# Side-chain choices in a minibinder against a carrier domain

The target is a carrier domain-containing protein from Betaproteobacteria.

Target sequence: MSEQILKEVLALLDEVLSLDGRALGFSADTPLLGDLPELDSMAVIAVIHEIEARFGIEVPDDEVDGNSFASVATVVDFVERLTARQQG

Starting binder sequence: SYEELQREIEELLKELEPYKDNKRLRRYVYFFFLFHPQLKDLERKIKGMRRFIQVLKEFKAEVEAAN

Computed backbone of the complex, before any changes:
């Protein structure tokens, strides 16, 4: 189960977006892009950089599409997919 | 206004043409144009454009300082 990745994603969102603990109340269903004011297109880049650093993976631009940051779950999903492919 | 920010973005991208193959710049441009249309109201679109302008200006200052 991807509970560890979920917890790590929530923590990095909180830190990168300076949410001051608000991300601890998020769930997999929490909508992000278009609903969370702190997450704009440039903030997405900062989140991606942090994902690469914390999970030790590379996120190619073509793995990110218009739905990738729709919710916490979609972020967790592509992190899980890339981690499995790149780290085994 | 929206139109003023559009012109400013266009001018910055024209100025940054020599750096068009820089991976950081390409990533900024790619994600801006991918996600900007998904912002649901004018206020969020304007904030996103201002943020993009800020990022482009910081990038420009950085690459010019490296010369």

All structures here are computed, and every verdict on binding is a prediction drawn from the modeled interface, not a measurement.

## Helix 2 and the loop that follows it

The first step is Phe35Val, in helix 2 of the binder, where the phenylalanine lies against target Leu33, Ser41, Val44, Val64, Asp65 and Gly66. The replacement is predicted to improve binding. Valine keeps Leu33, Ser41 and Val44, adds target Asp40 and gives up the rest. Nearby, binder Phe31 trades target Asp61 for Val44, while binder Tyr28 loses target Ile45 and binder Gln38 loses a hydrogen bond to the Gly66 backbone. Despite these losses, the smaller side chain probably lets the helix sit more comfortably. This variant becomes the template, the best design so far, on which further replacements are made.

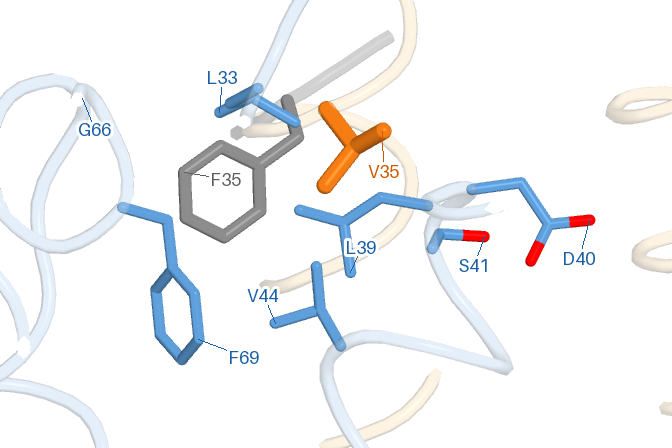
Phe35Val, with the old side chain in gray, the new one in orange, and target residues including Leu33, Ser41 and Val44 in blue. The close-ups each come from a single predicted structure, whose polar contacts are dashed; only those that persist from model to model count as bonds in the text.

Val35Gln puts an amide where valine touches target Leu33, Asp40, Ser41 and Val44. It is predicted to be strongly deleterious. No reliable binding pose emerges, but a plausible cause is the cost of burying a polar group without suitable hydrogen-bond partners.

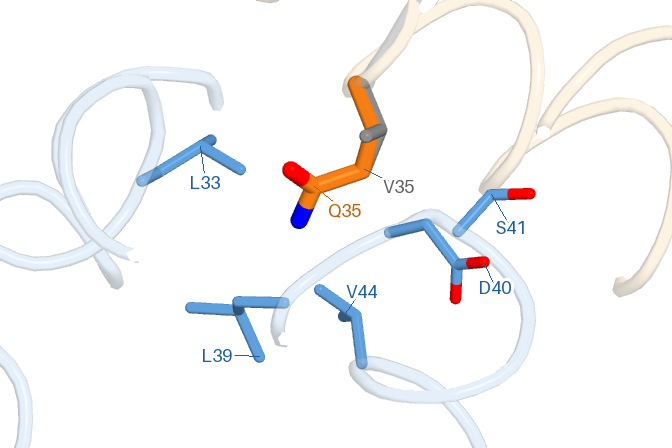
Val35Gln, overlaid on the template's pose, near target Leu33, Asp40, Ser41 and Val44.

The adjacent binder residue, Leu34, rests against target Asp65. Leu34Arg is predicted to impair binding severely. The binder can no longer be placed with confidence. Although arginine could in principle pair with aspartate, the position seems to need leucine's nonpolar shape more than an opposite charge.

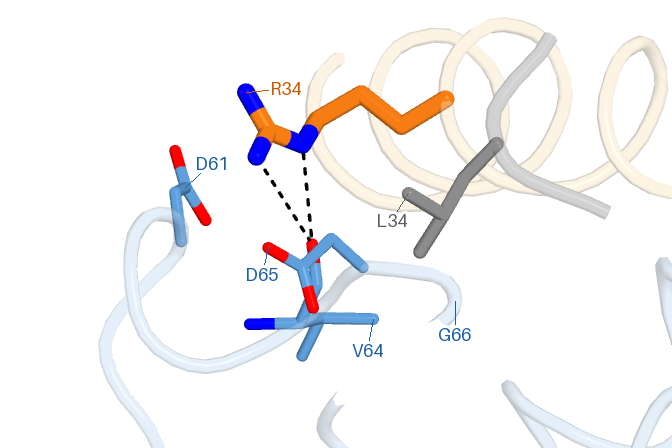
Leu34Arg beside target Asp61, Val64, Asp65 and Gly66.

Leu39Phe alters a binder loop residue that only grazes the target's own Leu39. This step is predicted to be neutral. The ring reaches target Gly34 and Asp40, and binder Tyr28 picks up target Met42, but binder Lys40 loses Gly34. Gains and losses may cancel, and the template keeps leucine.

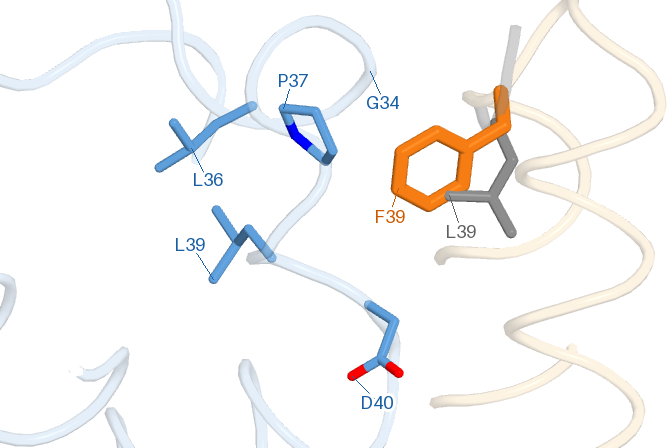
Binder Leu39Phe near target Gly34, Leu39 and Asp40.

Back in helix 2, Phe31Leu removes a ring that contacts target Val44, Ile45, Ile48 and Val64. The predicted effect is deleterious. Leucine retains those partners except Ile48, and binder Tyr28 regains Ile45. Hydrophobic character alone is apparently not enough to fit this patch.

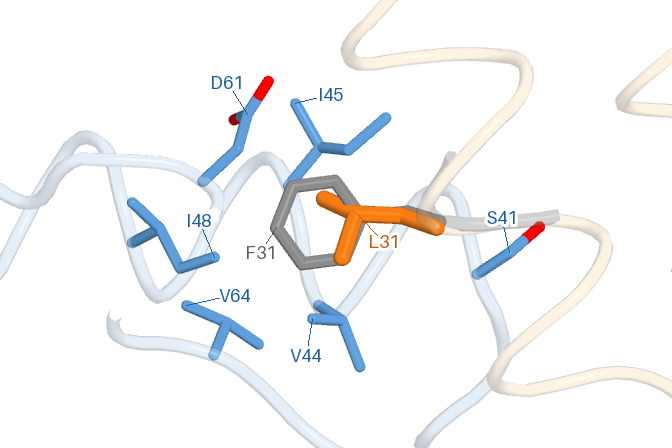
Phe31Leu among target Val44, Ile45, Ile48 and Val64.

Leu34Lys exchanges the leucine lying against target Asp65 for a flexible chain ending in an amine. Binding is predicted to be greatly impaired. As with arginine, there is no trustworthy pose to inspect, which strengthens the inference that a long, positively charged side chain does not suit this position.

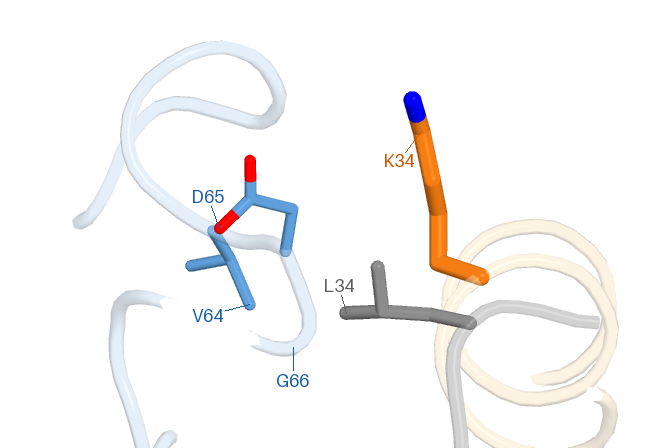
Leu34Lys beside target Val64, Asp65 and Gly66.

Phe31Ile again replaces the ring facing target Val44, Ile45, Ile48 and Val64. It is predicted to be beneficial and enters the template. Like leucine, isoleucine loses Ile48 and lets binder Tyr28 touch Ile45, but it also reaches target Ser41. In addition, binder Tyr30 gains target Val64, and binder Leu34 gains target Gly66. Leucine and isoleucine are isomers, so shape is the likely difference: branching next to the backbone may seat this face of the helix more snugly.

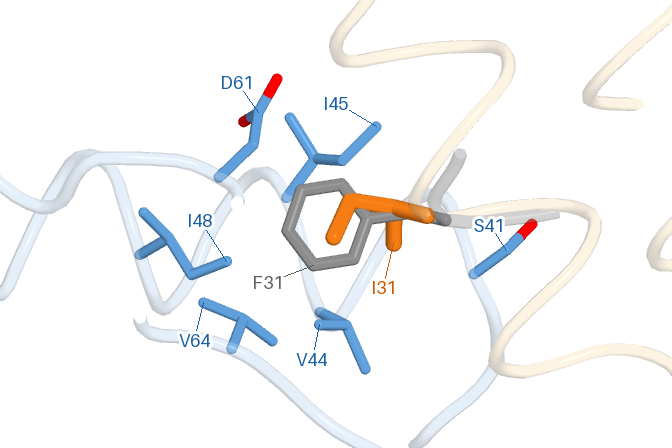
Phe31Ile among target Ser41, Val44, Ile45, Ile48 and Val64.

## Helix 3 beside target Pro37

In the binder's helix 3, Arg44 leans on target Pro37, and Arg44Asp reverses its charge. The replacement is predicted to improve binding and is carried forward. Aspartate merely brushes Pro37, and no new contact appears elsewhere, so the contacts do not explain the gain.

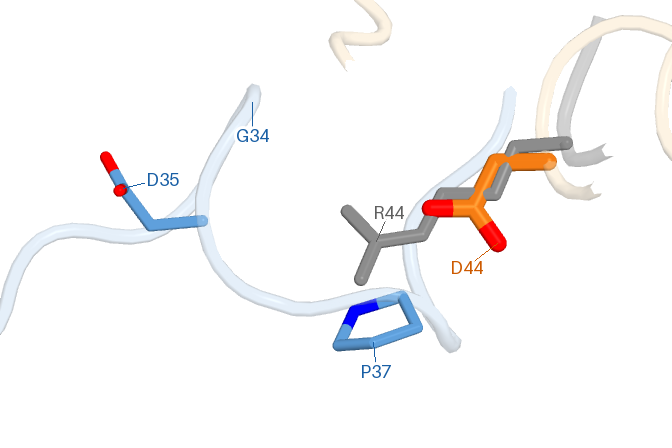
Arg44Asp near target Gly34, Asp35 and Pro37.

## The central face of helix 2

Binder Leu34 now touches target Val64, Asp65 and Gly66, and Leu34Phe makes it aromatic. This is predicted to be highly deleterious. The ring keeps those partners and adds target Leu33, while binder Arg27 loses its contact with target Ile45. The extra bulk may push the helix out of its preferred seat. With the arginine and lysine results, this suggests that both size and polarity matter here.

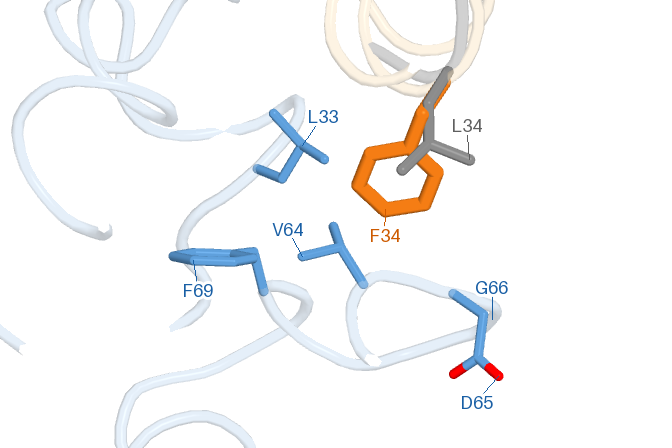
Leu34Phe beside target Leu33, Val64, Asp65 and Gly66.

Tyr30Gln replaces a tyrosine that lies against target Asp61 and Val64 and hydrogen-bonds to the Val64 backbone. A large impairment of binding is predicted. Glutamine hydrogen-bonds to the backbones of both residues but supplies none of the ring's packing, and binder Arg27 again loses target Ile45. The broad aromatic surface seems to be worth more than the added hydrogen bond.

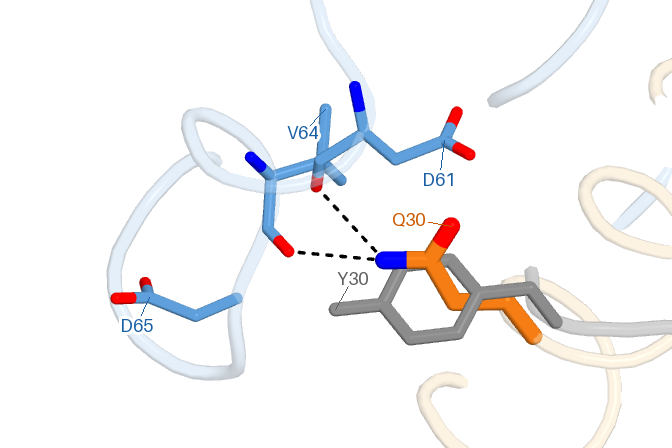
Tyr30Gln beside target Asp61, Val64 and Asp65.

With Val35Trp, an indole takes valine's place against target Leu33, Asp40, Ser41 and Val44. The step is predicted to impair binding sharply. Tryptophan keeps these contacts, extends to target Leu39 and Phe69, and hydrogen-bonds to the backbone of that leucine. Farther along the helix, however, binder Arg27 loses target Ile45 and binder Tyr30 loses target Asp61. A large side chain can collect contacts of its own while, as seems likely here, prying other residues away.

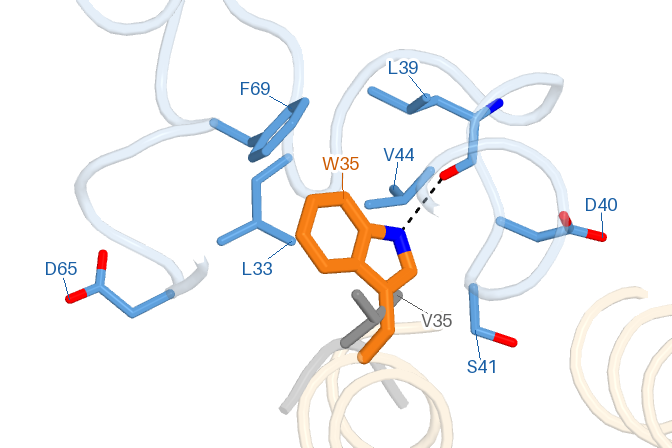
Val35Trp among target Leu33, Leu39, Ser41, Val44 and Phe69.

Val35Lys brings a positive charge to the same site, lined by target Leu33, Asp40, Ser41 and Val44. It is predicted to be deleterious. Lysine finds no stable partner, and the binder shifts. Its Lys23 forms a salt bridge with target Glu52, and its Arg24 and Tyr28 meet target His49 and Met42, respectively. Meanwhile, binder Tyr30 loses target Asp61 and the hydrogen bond to Val64, and binder Ile31 loses Val44. The movement may be a way to avoid burying the charge.

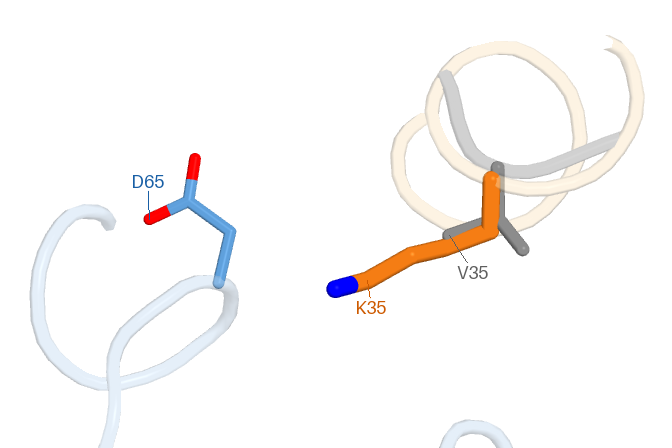
Val35Lys near target Asp65, with the template overlaid on the variant's pose.

## Helix 3 around target Asp40 and Met42

Binder Arg51 lies along target Asp40 and Met42 and forms a salt bridge with the former. Arg51Asp is predicted to impair binding. The new carboxylate sits close to Asp40, presumably turning attraction into repulsion, and binder Arg27 loses target Ile45. Binder Lys47 takes up a salt bridge with Asp40, but apparently does not make up the difference.

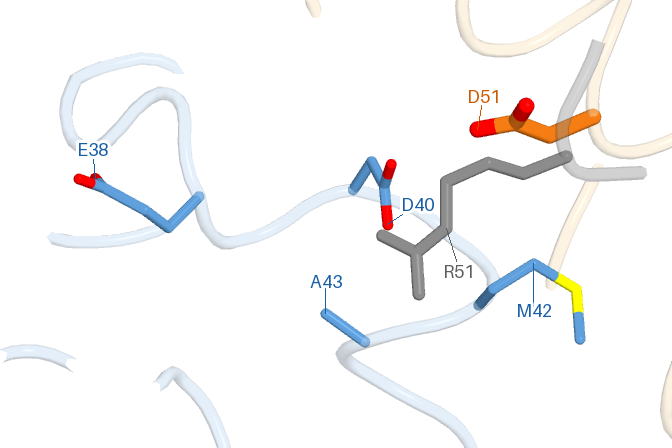
Arg51Asp near target Glu38, Asp40, Met42 and Ala43.

Phe52Tyr adds a hydroxyl to a ring that touches target Met42. The prediction is neutral, and phenylalanine stays. Tyrosine makes the same contact, so the hydroxyl seems neither to find a partner nor to get in the way.

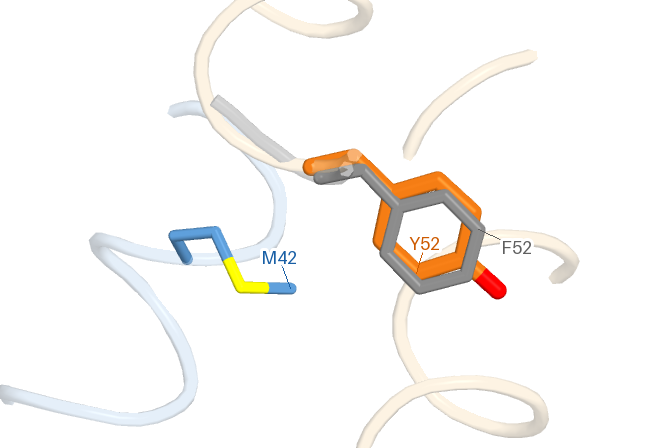
Phe52Tyr beside target Met42.

One helical turn along, Val55Ala shortens another side chain in contact with target Met42. It is predicted to be strongly beneficial, and the variant becomes the template. Alanine still touches Met42, and binder Tyr28 now does too. That Tyr28 contact also appears in earlier variants that bring no benefit, so the likelier explanation is that alanine leaves the methionine more room to settle against the binder.

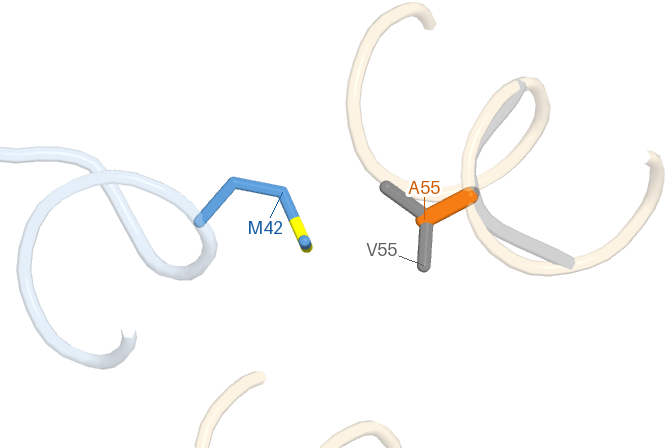
Val55Ala beside target Met42.

## Helix 1

Leu13Ile changes a binder residue that has no consistent contact with the target. Binding is predicted to be essentially unchanged, and the template keeps leucine. Isoleucine does not engage the target either, and the fold probably tolerates both isomers.

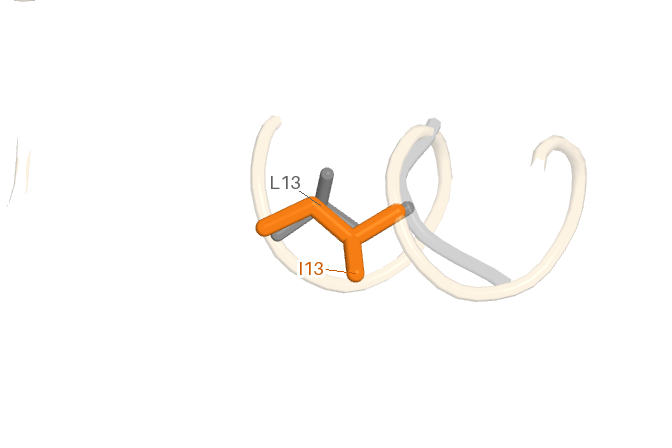
Leu13Ile, with no target residue near enough to be drawn.

## The flanks of helix 2

Binder Gln38 touches target Leu33, and Gln38Phe swaps its amide for a ring. This replacement is predicted to be neutral and is not retained. Phenylalanine also meets Leu33. Binder Lys40 gains a hydrogen bond to the backbone of target Gly34, while binder Leu34 loses target Gly66, in what may be an even trade.

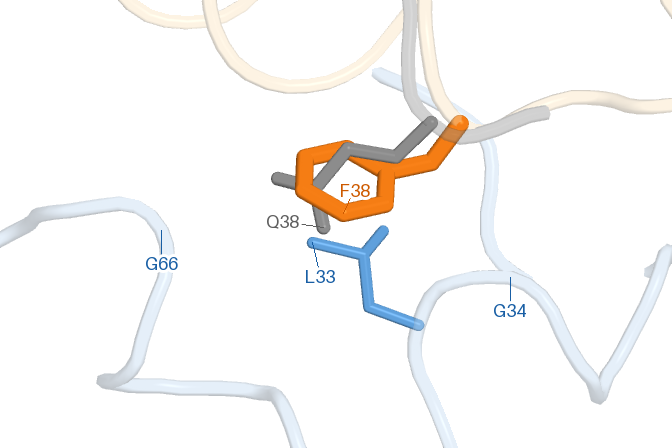
Gln38Phe near target Leu33, Gly34 and Gly66.

On the other flank, binder Arg27 rests on target Ile45, forms salt bridges with Glu52 and Asp61, and hydrogen-bonds to the Val59 backbone. Arg27His is predicted to be deleterious. Histidine keeps Ile45 and hydrogen-bonds to Asp61, but the salt bridges and the backbone bond disappear, and binder Ile31 loses target Val64. Being shorter and mostly uncharged, histidine probably cannot link the acidic groups as arginine does.

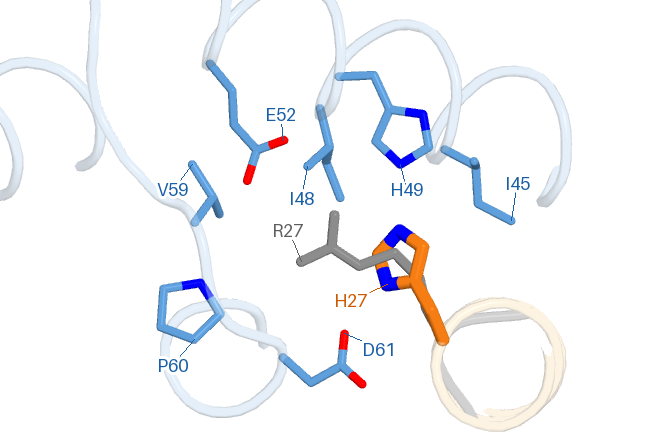
Arg27His among target Ile45, Glu52, Val59 and Asp61.

## Binder position 55 and target Met42

Ala55Met places a long, flexible side chain where alanine meets target Met42. It is predicted to impair binding severely. The new methionine still touches Met42, but binder Tyr28 loses that residue and binder Arg27 loses target Ile45. Crowding is the likely cause, consistent with the predicted advantage of alanine over valine.

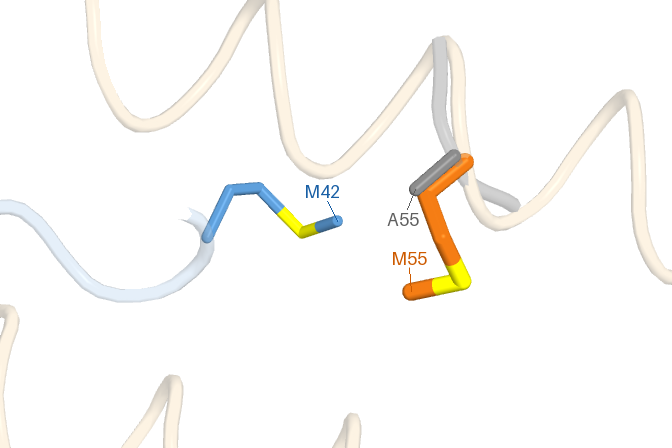
Ala55Met beside target Met42.

## What the target wants from a binder

The best design in the series is Phe31Ile/Phe35Val/Arg44Asp/Val55Ala. Its interface is modeled with confidence, and its predicted binding is greatly improved over the start.

Final binder sequence: SYEELQREIEELLKELEPYKDNKRLRRYVYIFFLVHPQLKDLEDKIKGMRRFIQALKEFKAEVEAAN

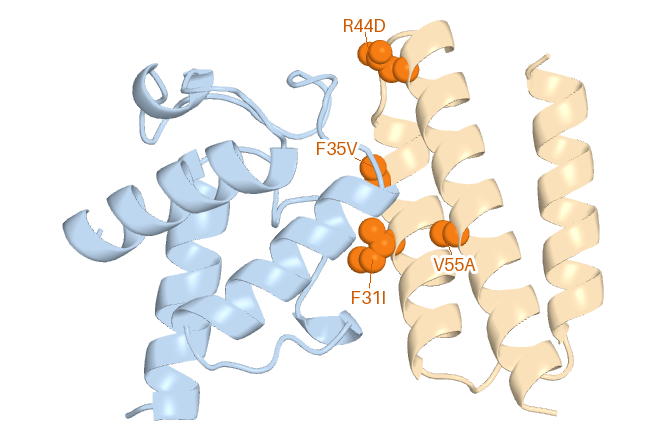
The whole final complex, with the target in pale blue, the binder in pale orange, and side chains that differ from the start as orange spheres.

The predictions favor a helix 2 with aliphatic side chains of modest size at its center. Binder Ile31 covers target Ser41, Val44, Ile45 and Val64, binder Leu34 follows the target loop from Val64 to Gly66, and binder Val35 fits beside target Leu33 and Val44. An aromatic ring is preferred to an amide at binder position 30, where tyrosine combines packing with a backbone hydrogen bond. On helix 3, position 55 does best with a small residue, alanine, opposite target Met42.

Around this center, the predictions favor arginines that reach the target's acidic groups: binder Arg27 for Glu52 and Asp61, and binder Arg51 for Asp40. Positive charge is not preferred everywhere, since aspartate outranks arginine at binder position 44. Binder positions 13, 38, 39 and 52 each tolerate the one replacement tried, without predicted gain.

The choices predicted to impair binding are polar or charged side chains and aromatic rings at binder positions 34 and 35, leucine or phenylalanine in place of Ile31, added bulk at 55, and loss of the salt-bridging arginines. Overall, the predictions favor side chains that let the whole binding face fit over those that make the most contacts individually.